Student: The target is a type II toxin-antitoxin system HicA family toxin from Methanomicrobiales.
Target sequence: MKLPVISGRKMVKVLHRKGWTAIRQTGSHVIMQKDDVPDELSIPQHDKLKPGIVHQCIEIAGLTENDF
Starting binder: QTLKSLLGKTETITLPDGKTISISPIEDEDPAKNGKPKMGLRIIVDDDDNDDNIKTIVANDPDVTVEELLKEAVKKGYISEKQAEEFLKKFQQ

Predicted complex (target, then binder):
């Protein structure tokens, strides 16, 4: 899957559709959690997420092209 | 029941047009301060790709309840009074 260009707020919505819940906001980051997943995801609320963060979200949350 | 005990719980209602409203309790931390986090609600409307459809309500009172924040959401026009009643029942389960 090609790495999408996406904002932090859009990624929060994508993750939310996949069952992730925002539990904390701190500075410019939203911290998301999902039951039975040990990793938390820290999503910067920037207009364009860095590729490394996008890749991490895809890998940990099991995102596919259809989720975007 | 405390909002902190509800962290990680998202409640969702479906609107007649198939769109959804989801509400999640959250902690609001100011990284520049060592004070106690404030409690709040994050409200997401899943009807678009519009980033501005995410609303947050935060209270200064550390003992704020989900009912109080839902009433504040009604006052701000984020949800209807009927929707607030539905969400309150869901959070009290």
């Amino acid at each position: 899957m090609k790495l999408p260009v996406i904002s932090g707020r859009k990624m929060v919505k994508v993750l939310h559709r996949k069952g992730w819940t925002a539990i904390r906001q701190t500075g410019s980051h939203v911290i998301m959690q999902k039951d039975d997943v040990p990793d938390e995801l820290s999503i910067p609320q920037h207009d364009k997420l860095k590729p490394g963060i996008v890749h991490q979200c895809i890998e940990i949350a099991g995102l596919t092209e259809n989720d975007f | 029941q405390t909002l902190k005990s509800l962290l990680g719980k998202t409640e969702t209602i479906t609107l007649p047009d198939g769109k959804t409203i989801s509400i999640s309790p959250i902690e609001d931390e100011d990284p520049a301060k060592n004070g106690k986090p404030k409690m709040g609600l994050r409200i997401i409307v899943d009807d678009d790709d519009n980033d501005d459809n995410i609303k947050t309500i935060v209270a200064n009172d550390p003992d704020v309840t989900v009912e109080e924040l839902l009433k504040e959401a009604v006052k701000k026009g984020y949800i209807s009074e009927k929707q607030a009643e539905e969400f309150l029942k869901k959070f009290q389960q």
Nothing here has been measured in a lab; the structures, and every call of stronger or weaker binding, come from computer prediction. The first candidate carries P25Y and E29M. What were the old residues doing?

Tutor: Both sit on the binder's second strand. P25 only grazes the target's A22 and I23. E29 does much more: it packs against the target's R24 and T26, forms a salt bridge with R24, and pairs backbone to backbone with Q25. With both mutations, the candidate is expected to be a weaker binder, so the starting design remains the best design so far. The model settles on no clear placement for the new side chains. A likely factor is that uncharged methionine cannot replace the salt bridge to R24, though P25Y may share the blame.

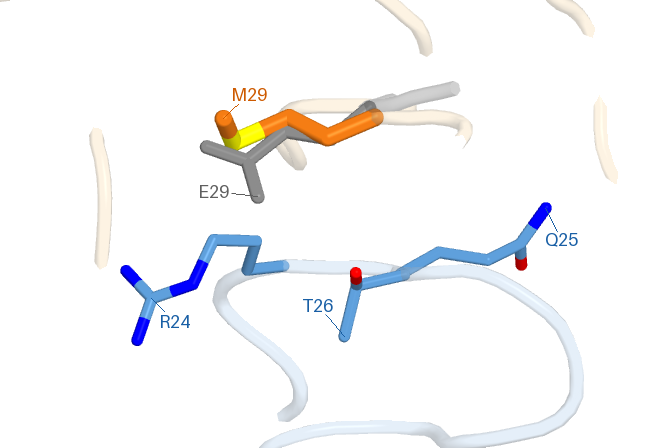
Close-up of E29M in orange over the old side chain in gray, with the target's R24, Q25 and T26 in blue. Here and below, any dashes link polar atoms that lie close in one sampled model; the text goes by what most predictions agree on, which may be fewer bonds.

Student: Next is E27D alone, on that same starting design. It looks like a gentle mutation.

Tutor: E27 is also on strand 2, where its backbone pairs with the target's I23 and Q25. Aspartate keeps the negative charge and is just one carbon shorter. Even so, E27D is predicted to weaken binding greatly, and it is not kept. The new contacts cannot be read with confidence. Since charge is unchanged, the shorter side chain is the natural suspect, but the contacts don't show how it does harm.

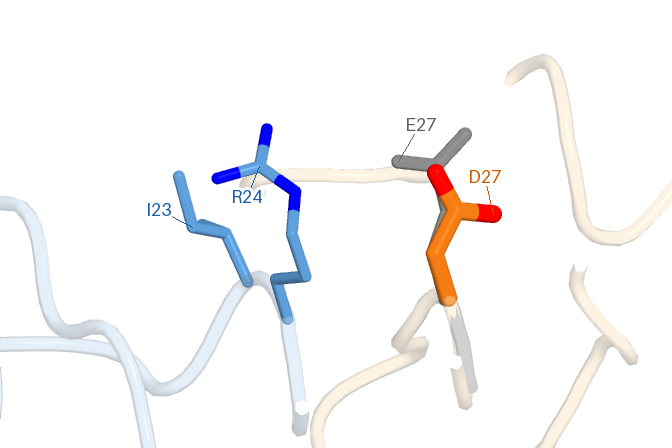
Close-up of E27D with the target's I23 and R24.

Student: Then four mutations together: S22T, I26Y, E29K and N50D.

Tutor: On strand 2, S22 hydrogen-bonds to the target's H16, I26 packs against A22, I23 and Q25, and E29 holds R24 as before. N50, in a loop, makes a backbone hydrogen bond to K13. Predicted binding is much weaker for this candidate, and the best design so far stands. No reliable pose emerges. E29K puts a positive charge where a negative one faced the target's R24, which probably hurts, but the four mutations can't be separated.

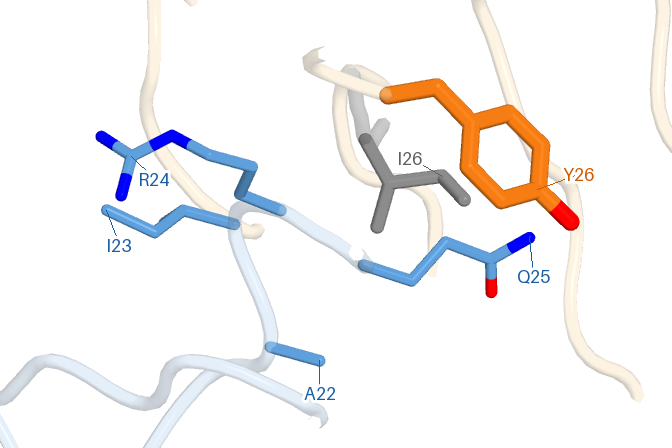
Close-up of I26Y, laid onto the earlier design's pose, with the target's A22, I23, R24 and Q25.

Student: What about E29D, P31L, D46A and D48R?

Tutor: Besides E29 and its hold on R24, this touches P31, a loop residue packed on the target's G27; D46, on strand 3, in a salt bridge with R17; and D48, a loop residue that just reaches R17. The combination is expected to reduce affinity sharply, so it is dropped. Its interface is too uncertain to describe. One plausible reason is charge: D46A removes a negative partner of the target's R17, and D48R brings a positive charge near it.

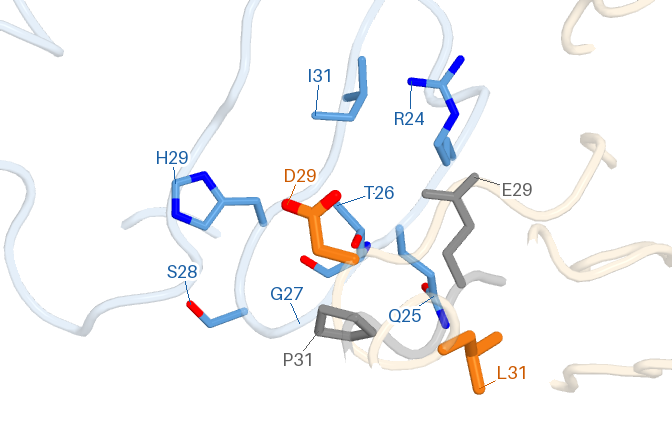
Close-up of E29D and P31L, laid onto the earlier design's pose, with the target's R24, Q25, T26 and G27 among the residues drawn.

Student: The following candidate has E27H, E29R, R42Q and D48Q. R42 is new to me.

Tutor: R42 is on strand 3 and hydrogen-bonds to the target's Q25. The other three positions are the ones already described: E27 pairing with I23 and Q25, E29 gripping R24, and D48 near R17. Together, the changes are predicted to diminish binding, though not as drastically as the previous set. The best design so far is unchanged. The contacts are unresolved, but E29R would set two positive side chains, the binder's R29 and the target's R24, close together, which may be part of the cost.

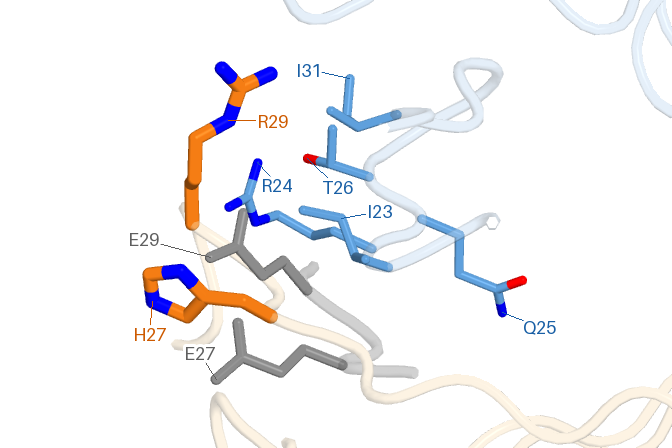
Close-up of E29R and E27H, laid onto the earlier design's pose, with the target's I23, R24, Q25 and T26 among the residues drawn.

Student: Now G8H, E29Y, R42A and I44N.

Tutor: G8, on strand 1, lightly touches the target's T21, I23 and Q33. I44, on strand 3, packs on H16, while E29 and R42 contact R24 and Q25 as before. This candidate is expected to be a far weaker binder, and it is set aside. Again the model commits to no arrangement. I44N swaps a greasy side chain for a polar one at a packing position, a reasonable partial explanation, but any of the four could contribute.

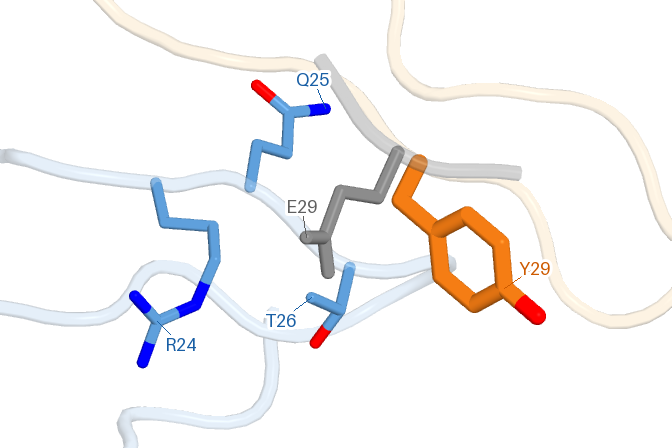
Close-up of E29Y with the target's R24, Q25 and T26.

Student: K9Q, E27S, E29P and N50F come next. Does K9 touch anything?

Tutor: Nothing steadily; it is on strand 1. E27 and E29 supply the backbone pairing along strand 2, with E29 also bridging to the target's R24, and N50's backbone bonds to K13. With all four changed, predicted binding falls heavily, leaving the best design so far in place. No dependable contacts can be listed. Proline is a poor fit for strand pairing, so E29P may well disturb the edge that meets Q25, but the test doesn't isolate it.

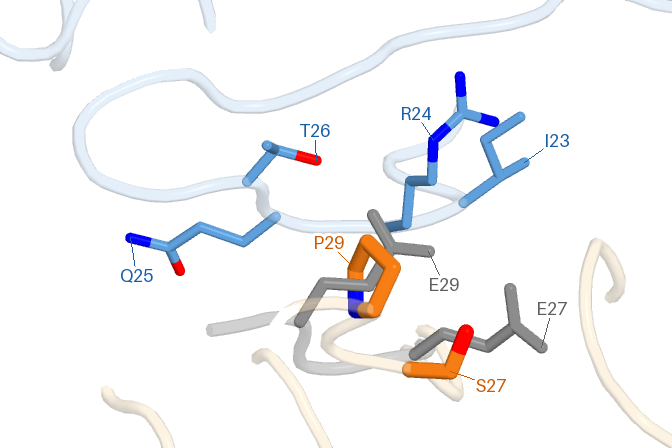
Close-up of E29P and E27S with the target's I23, R24, Q25 and T26.

Student: Here E27S is tried by itself.

Tutor: That gives a cleaner look at the position whose backbone pairs with the target's I23 and Q25. E27S alone is predicted to weaken binding, by a plain margin rather than a huge one, and the starting design still leads. The new pose is unclear. Serine is shorter and uncharged, so either loss could matter; the contacts don't decide between them.

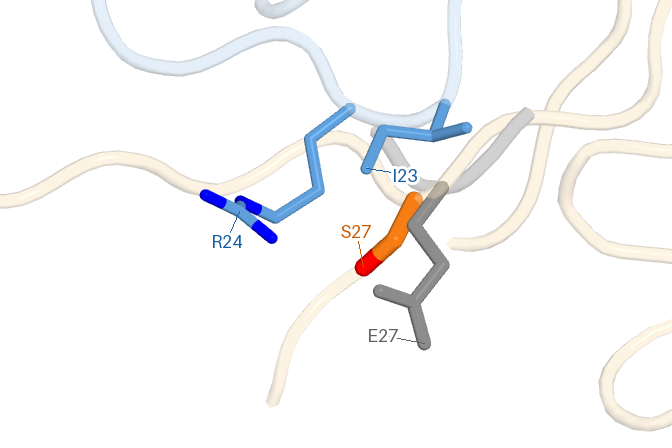
Close-up of E27S with the target's I23 and R24.

Student: And E27R, D28Y, V45E and N50I together?

Tutor: D28, next to E27 on strand 2, hydrogen-bonds to and packs on the target's Q25. V45, on strand 3, just brushes K13. E27 and N50 make the backbone bonds already mentioned. The group is expected to reduce affinity, and it isn't carried forward. Its contacts can't be trusted. E27R places a positive charge near the target's R24, an unfavorable pairing that may contribute, though no single mutation can be held responsible.

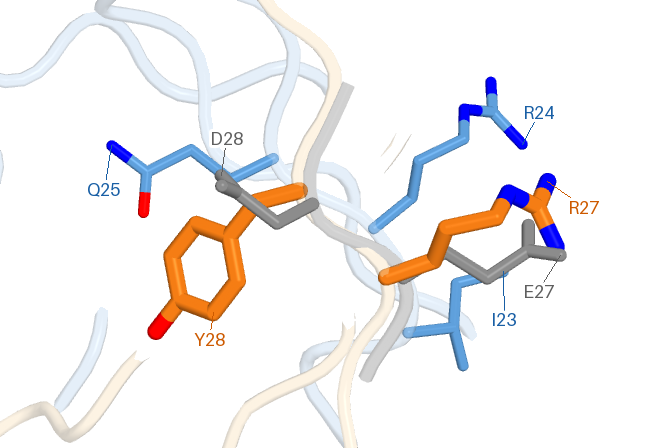
Close-up of E27R and D28Y with the target's I23, R24 and Q25.

Student: Next, I44N returns, this time with only V45T.

Tutor: So I44's packing on the target's H16 is at stake, along with V45's faint touch on K13. This pair is predicted to weaken binding severely, and the best design so far holds. The model gives no firm placement for either residue. Both mutations trade hydrophobic side chains for more polar ones, and I44 had the real contact to lose, so it is the likelier source of trouble. That remains an inference, since I44N has never been tested alone.

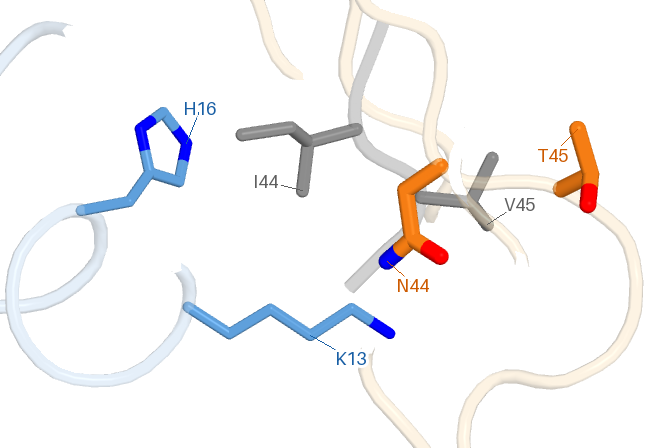
Close-up of I44N and V45T, laid onto the earlier design's pose, with the target's K13 and H16.

Student: Now R42Y alone, replacing the arginine that hydrogen-bonds to the target's Q25.

Tutor: This one is predicted to strengthen binding clearly, and it becomes the best design so far. Y42 gives up the bond to Q25 and packs instead on the target's V12, A22 and V30. Elsewhere, the binder's D46 now packs on R17. The likely reason is that an aromatic ring suits this hydrophobic patch better than a charged arginine does. As a single mutation, R42Y can take the credit.

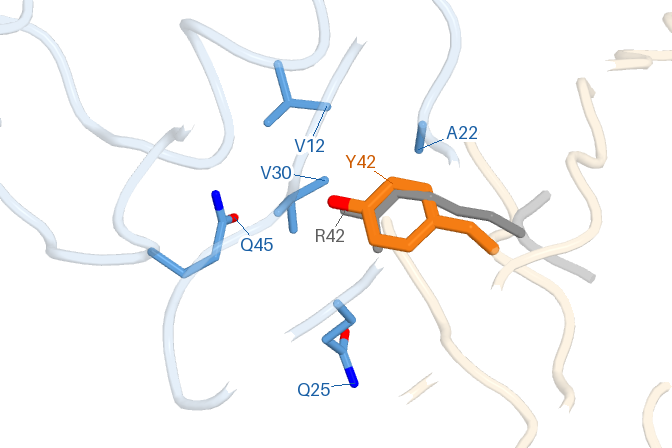
Close-up of R42Y with the target's V12, A22, Q25 and V30 among the residues drawn.

Student: Keeping Y42, the next candidate adds T10Q and E29V. T10 is on strand 1, bonded to the target's T21. Doesn't E29V discard the salt bridge to R24?

Tutor: It does, yet the pair is expected to enhance affinity, again by a clear margin, and both mutations are kept. Q10 now hydrogen-bonds to the target's H16. V29 still packs on R24, keeps its backbone pairing with Q25 and adds a backbone hydrogen bond to T26. The binder's S24 also gains a bond to the backbone of A22, while D46's packing on R17 and D52's salt bridge with R9 disappear. Valine's compact, hydrophobic side chain may suit this strand, but T10Q could equally be behind the gain.

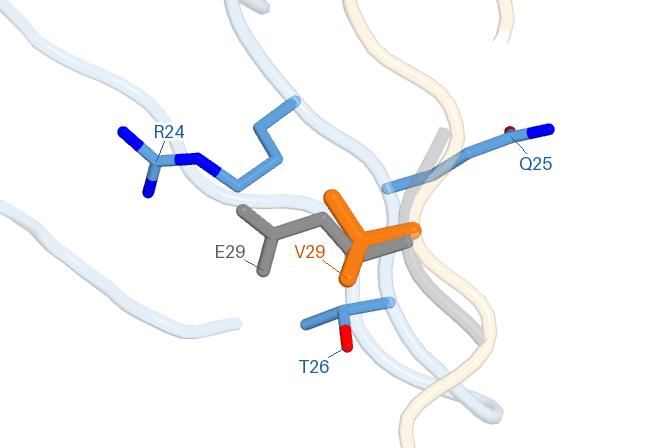
Close-up of E29V with the target's R24, Q25 and T26.

Student: On that new best, what happens with Y42K, D48Y, D49A and T56N?

Tutor: Y42 packs on the target's V12, A22 and V30. D48 brushes R17, D49 touches nothing steadily, and T56, on strand 4, grazes Q25. The set is predicted to diminish binding drastically, so Y42 stays. K42 still packs on A22 and V30 and bonds to Q25, but loses V12. Y48 and A49 have no steady contact, and N56 still only grazes Q25. S24's bond to A22 and D51's backbone bond to R9 are gone too. A charged lysine probably suits the hydrophobic patch less well than tyrosine, though it is not isolated here.

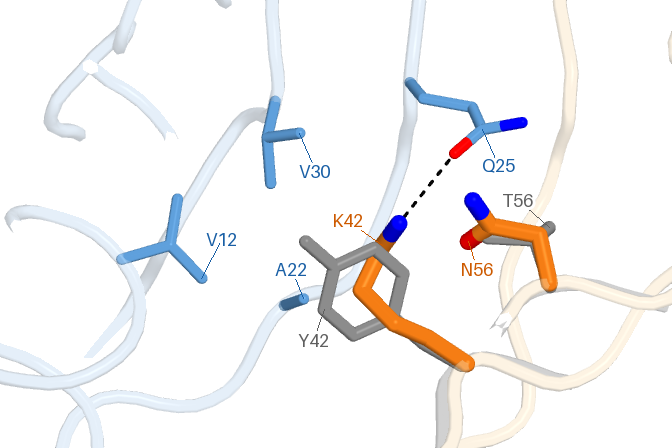
Close-up of Y42K and T56N with the target's V12, A22, Q25 and V30.

Student: E27D alone comes round again, now in the improved design. Is E27 doing the same job?

Tutor: A bigger one: besides pairing with the target's I23 and Q25, it now has a salt bridge with R24. Predicted binding is once more much weaker with E27D, and the mutation is rejected. D27 keeps only the backbone pairing with Q25. S24 loses its bond to A22, D28 its hydrogen bond to Q25, and I26 shifts its packing from Q25 to R24. The shorter acid perhaps no longer reaches R24 in this setting.

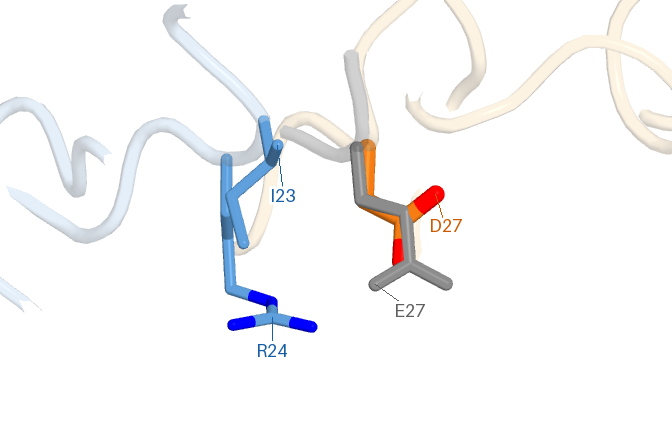
Close-up of E27D in the improved design, with the target's I23 and R24.

Student: And E27S alone, in the same improved design?

Tutor: It is expected to be a weaker binder, plainly so but less than with aspartate; E27 remains. S27 retains both backbone pairings, with I23 and Q25, but not the salt bridge. S24's bond to A22 and D28's packing on Q25 also vanish. An uncharged serine can't pair with the target's positive R24, which fits the decline. Why aspartate fares worse than serine, the contacts don't say.

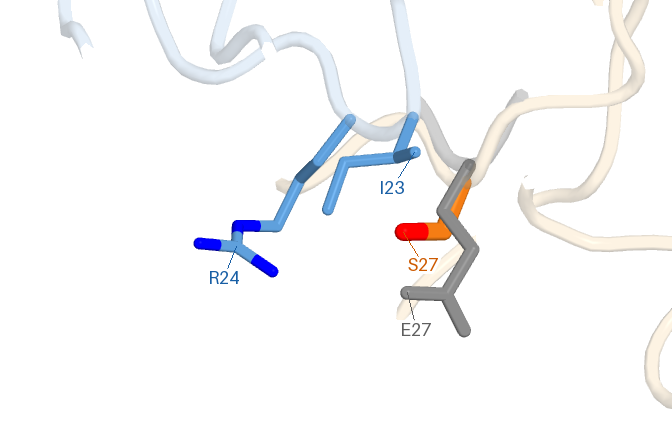
Close-up of E27S in the improved design, with the target's I23 and R24.

Student: What does D51Q do? D51 is in a loop.

Tutor: There its backbone hydrogen-bonds to the target's R9. With D51Q, predicted affinity is essentially unchanged, so the best design so far keeps D51. Q51 merely skims R9, and the backbone bond is gone. That contact seems to count for little, and neither the acid's charge nor its shape appears critical here.

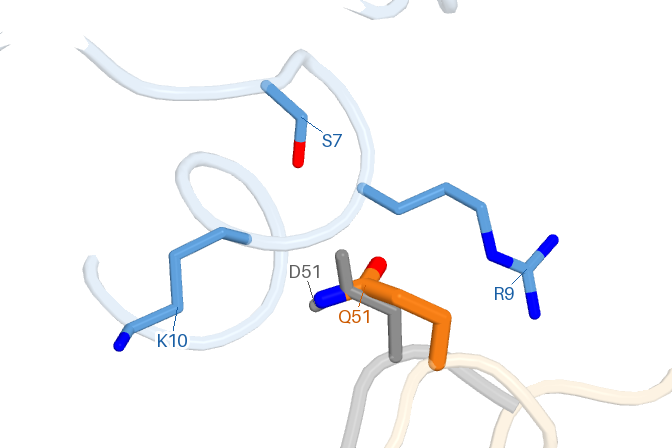
Close-up of D51Q with the target's S7, R9 and K10.

Student: Then Q10N, S22T, V29I and D51Y together.

Tutor: Q10 and S22 both bond to the target's H16, V29 packs on R24 and pairs with Q25 and T26, and D51 bonds to R9 through its backbone. The candidate is predicted to bind less tightly, and none of the four is kept. Yet many contacts look healthy: N10 bonds to and packs on T21, T22 bonds to and packs on H16, and I29 keeps all of V29's contacts. Y51 only skims R9 and K13, and S24 loses its bond to A22. These contacts don't clearly explain the decline.

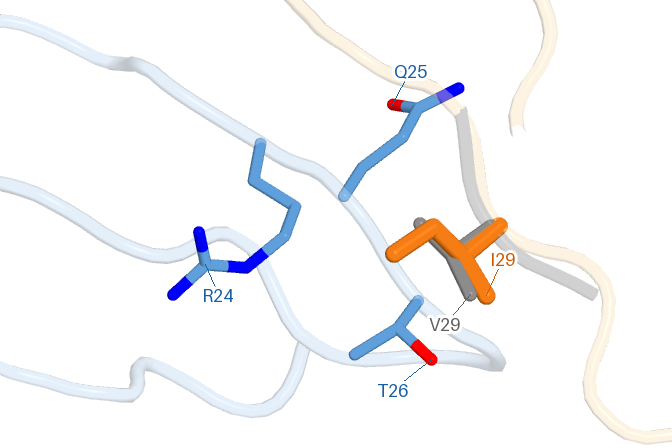
Close-up of V29I with the target's R24, Q25 and T26.

Student: The next candidate has P25I, E27D, V45I and I54L. E27D again?

Tutor: Yes, now in company. P25 grazes the target's A22 and I23, and V45 brushes K13. E27 has its backbone pairings and its salt bridge with R24. I54, on strand 4, packs on R9, V12 and K13 and makes a backbone bond to R9. This combination is predicted to boost binding clearly, and all four mutations are adopted. D27 packs on R24, keeps the salt bridge and pairs with Q25, though not I23. I25 still only grazes, I45 has no steady contact, and L54 matches I54's contacts. D52 regains its salt bridge with R9, and S22 packs on H16, while Q10 loses its bond to H16. D27 looked harmful alone, so its neighbors may matter, but which of them helps is unknown.

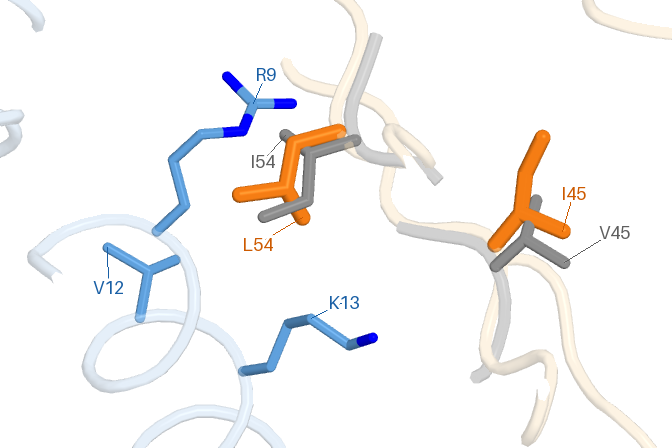
Close-up of I54L and V45I with the target's R9, V12 and K13.

Student: So which design ends up on top?

Tutor: That last one. It is predicted to bind far more strongly than the starting design, and it carries T10Q, P25I, E27D, E29V, R42Y, V45I and I54L.
Final binder: QTLKSLLGKQETITLPDGKTISISIIDDVDPAKNGKPKMGLYIIIDDDDNDDNLKTIVANDPDVTVEELLKEAVKKGYISEKQAEEFLKKFQQ

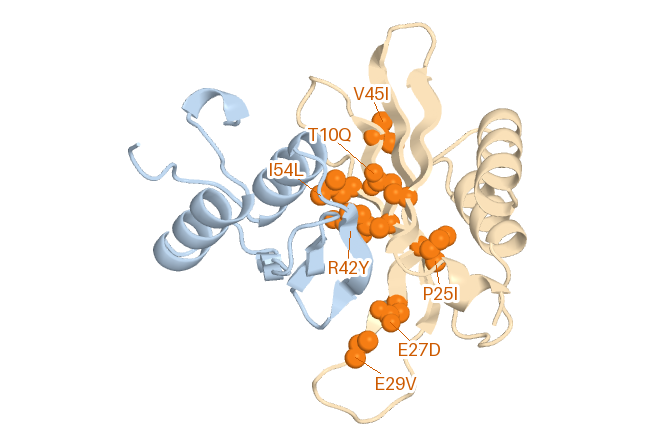
The whole final complex, with the target in pale blue, the binder in pale orange and the side chains that differ from the start as orange spheres.

Student: What does this target want from a binder, then?

Tutor: The predictions favor a strand edge, binder positions 27 to 29, paired with the target's I23 to T26. Position 27 favors an acid facing R24: serine alone is predicted to weaken binding in both settings, and arginine and histidine appear only in weaker groups. Glutamate is the safer choice, because aspartate pays off only alongside P25I, V45I and I54L. Position 29 tolerates losing its charge, and valine is in the best designs, but its benefit was never separated from T10Q. Lysine, arginine and proline there occur only in weaker combinations.

The clearest lesson is position 42: an aromatic tyrosine against V12, A22 and V30. Glutamine, alanine and lysine there all came in weaker groups. Position 44 should probably stay hydrophobic against H16, and position 54 likewise against R9, V12 and K13, where isoleucine and leucine make the same contacts.

The target's R9, R17 and R24 are all positive, so acids at 46, 52 and 27 make sense, and adding positive charge nearby is best avoided. Position 51 looks free to vary, at least to glutamine. Finally, a mutation's predicted effect can depend on its companions, so it is worth retesting when the background changes.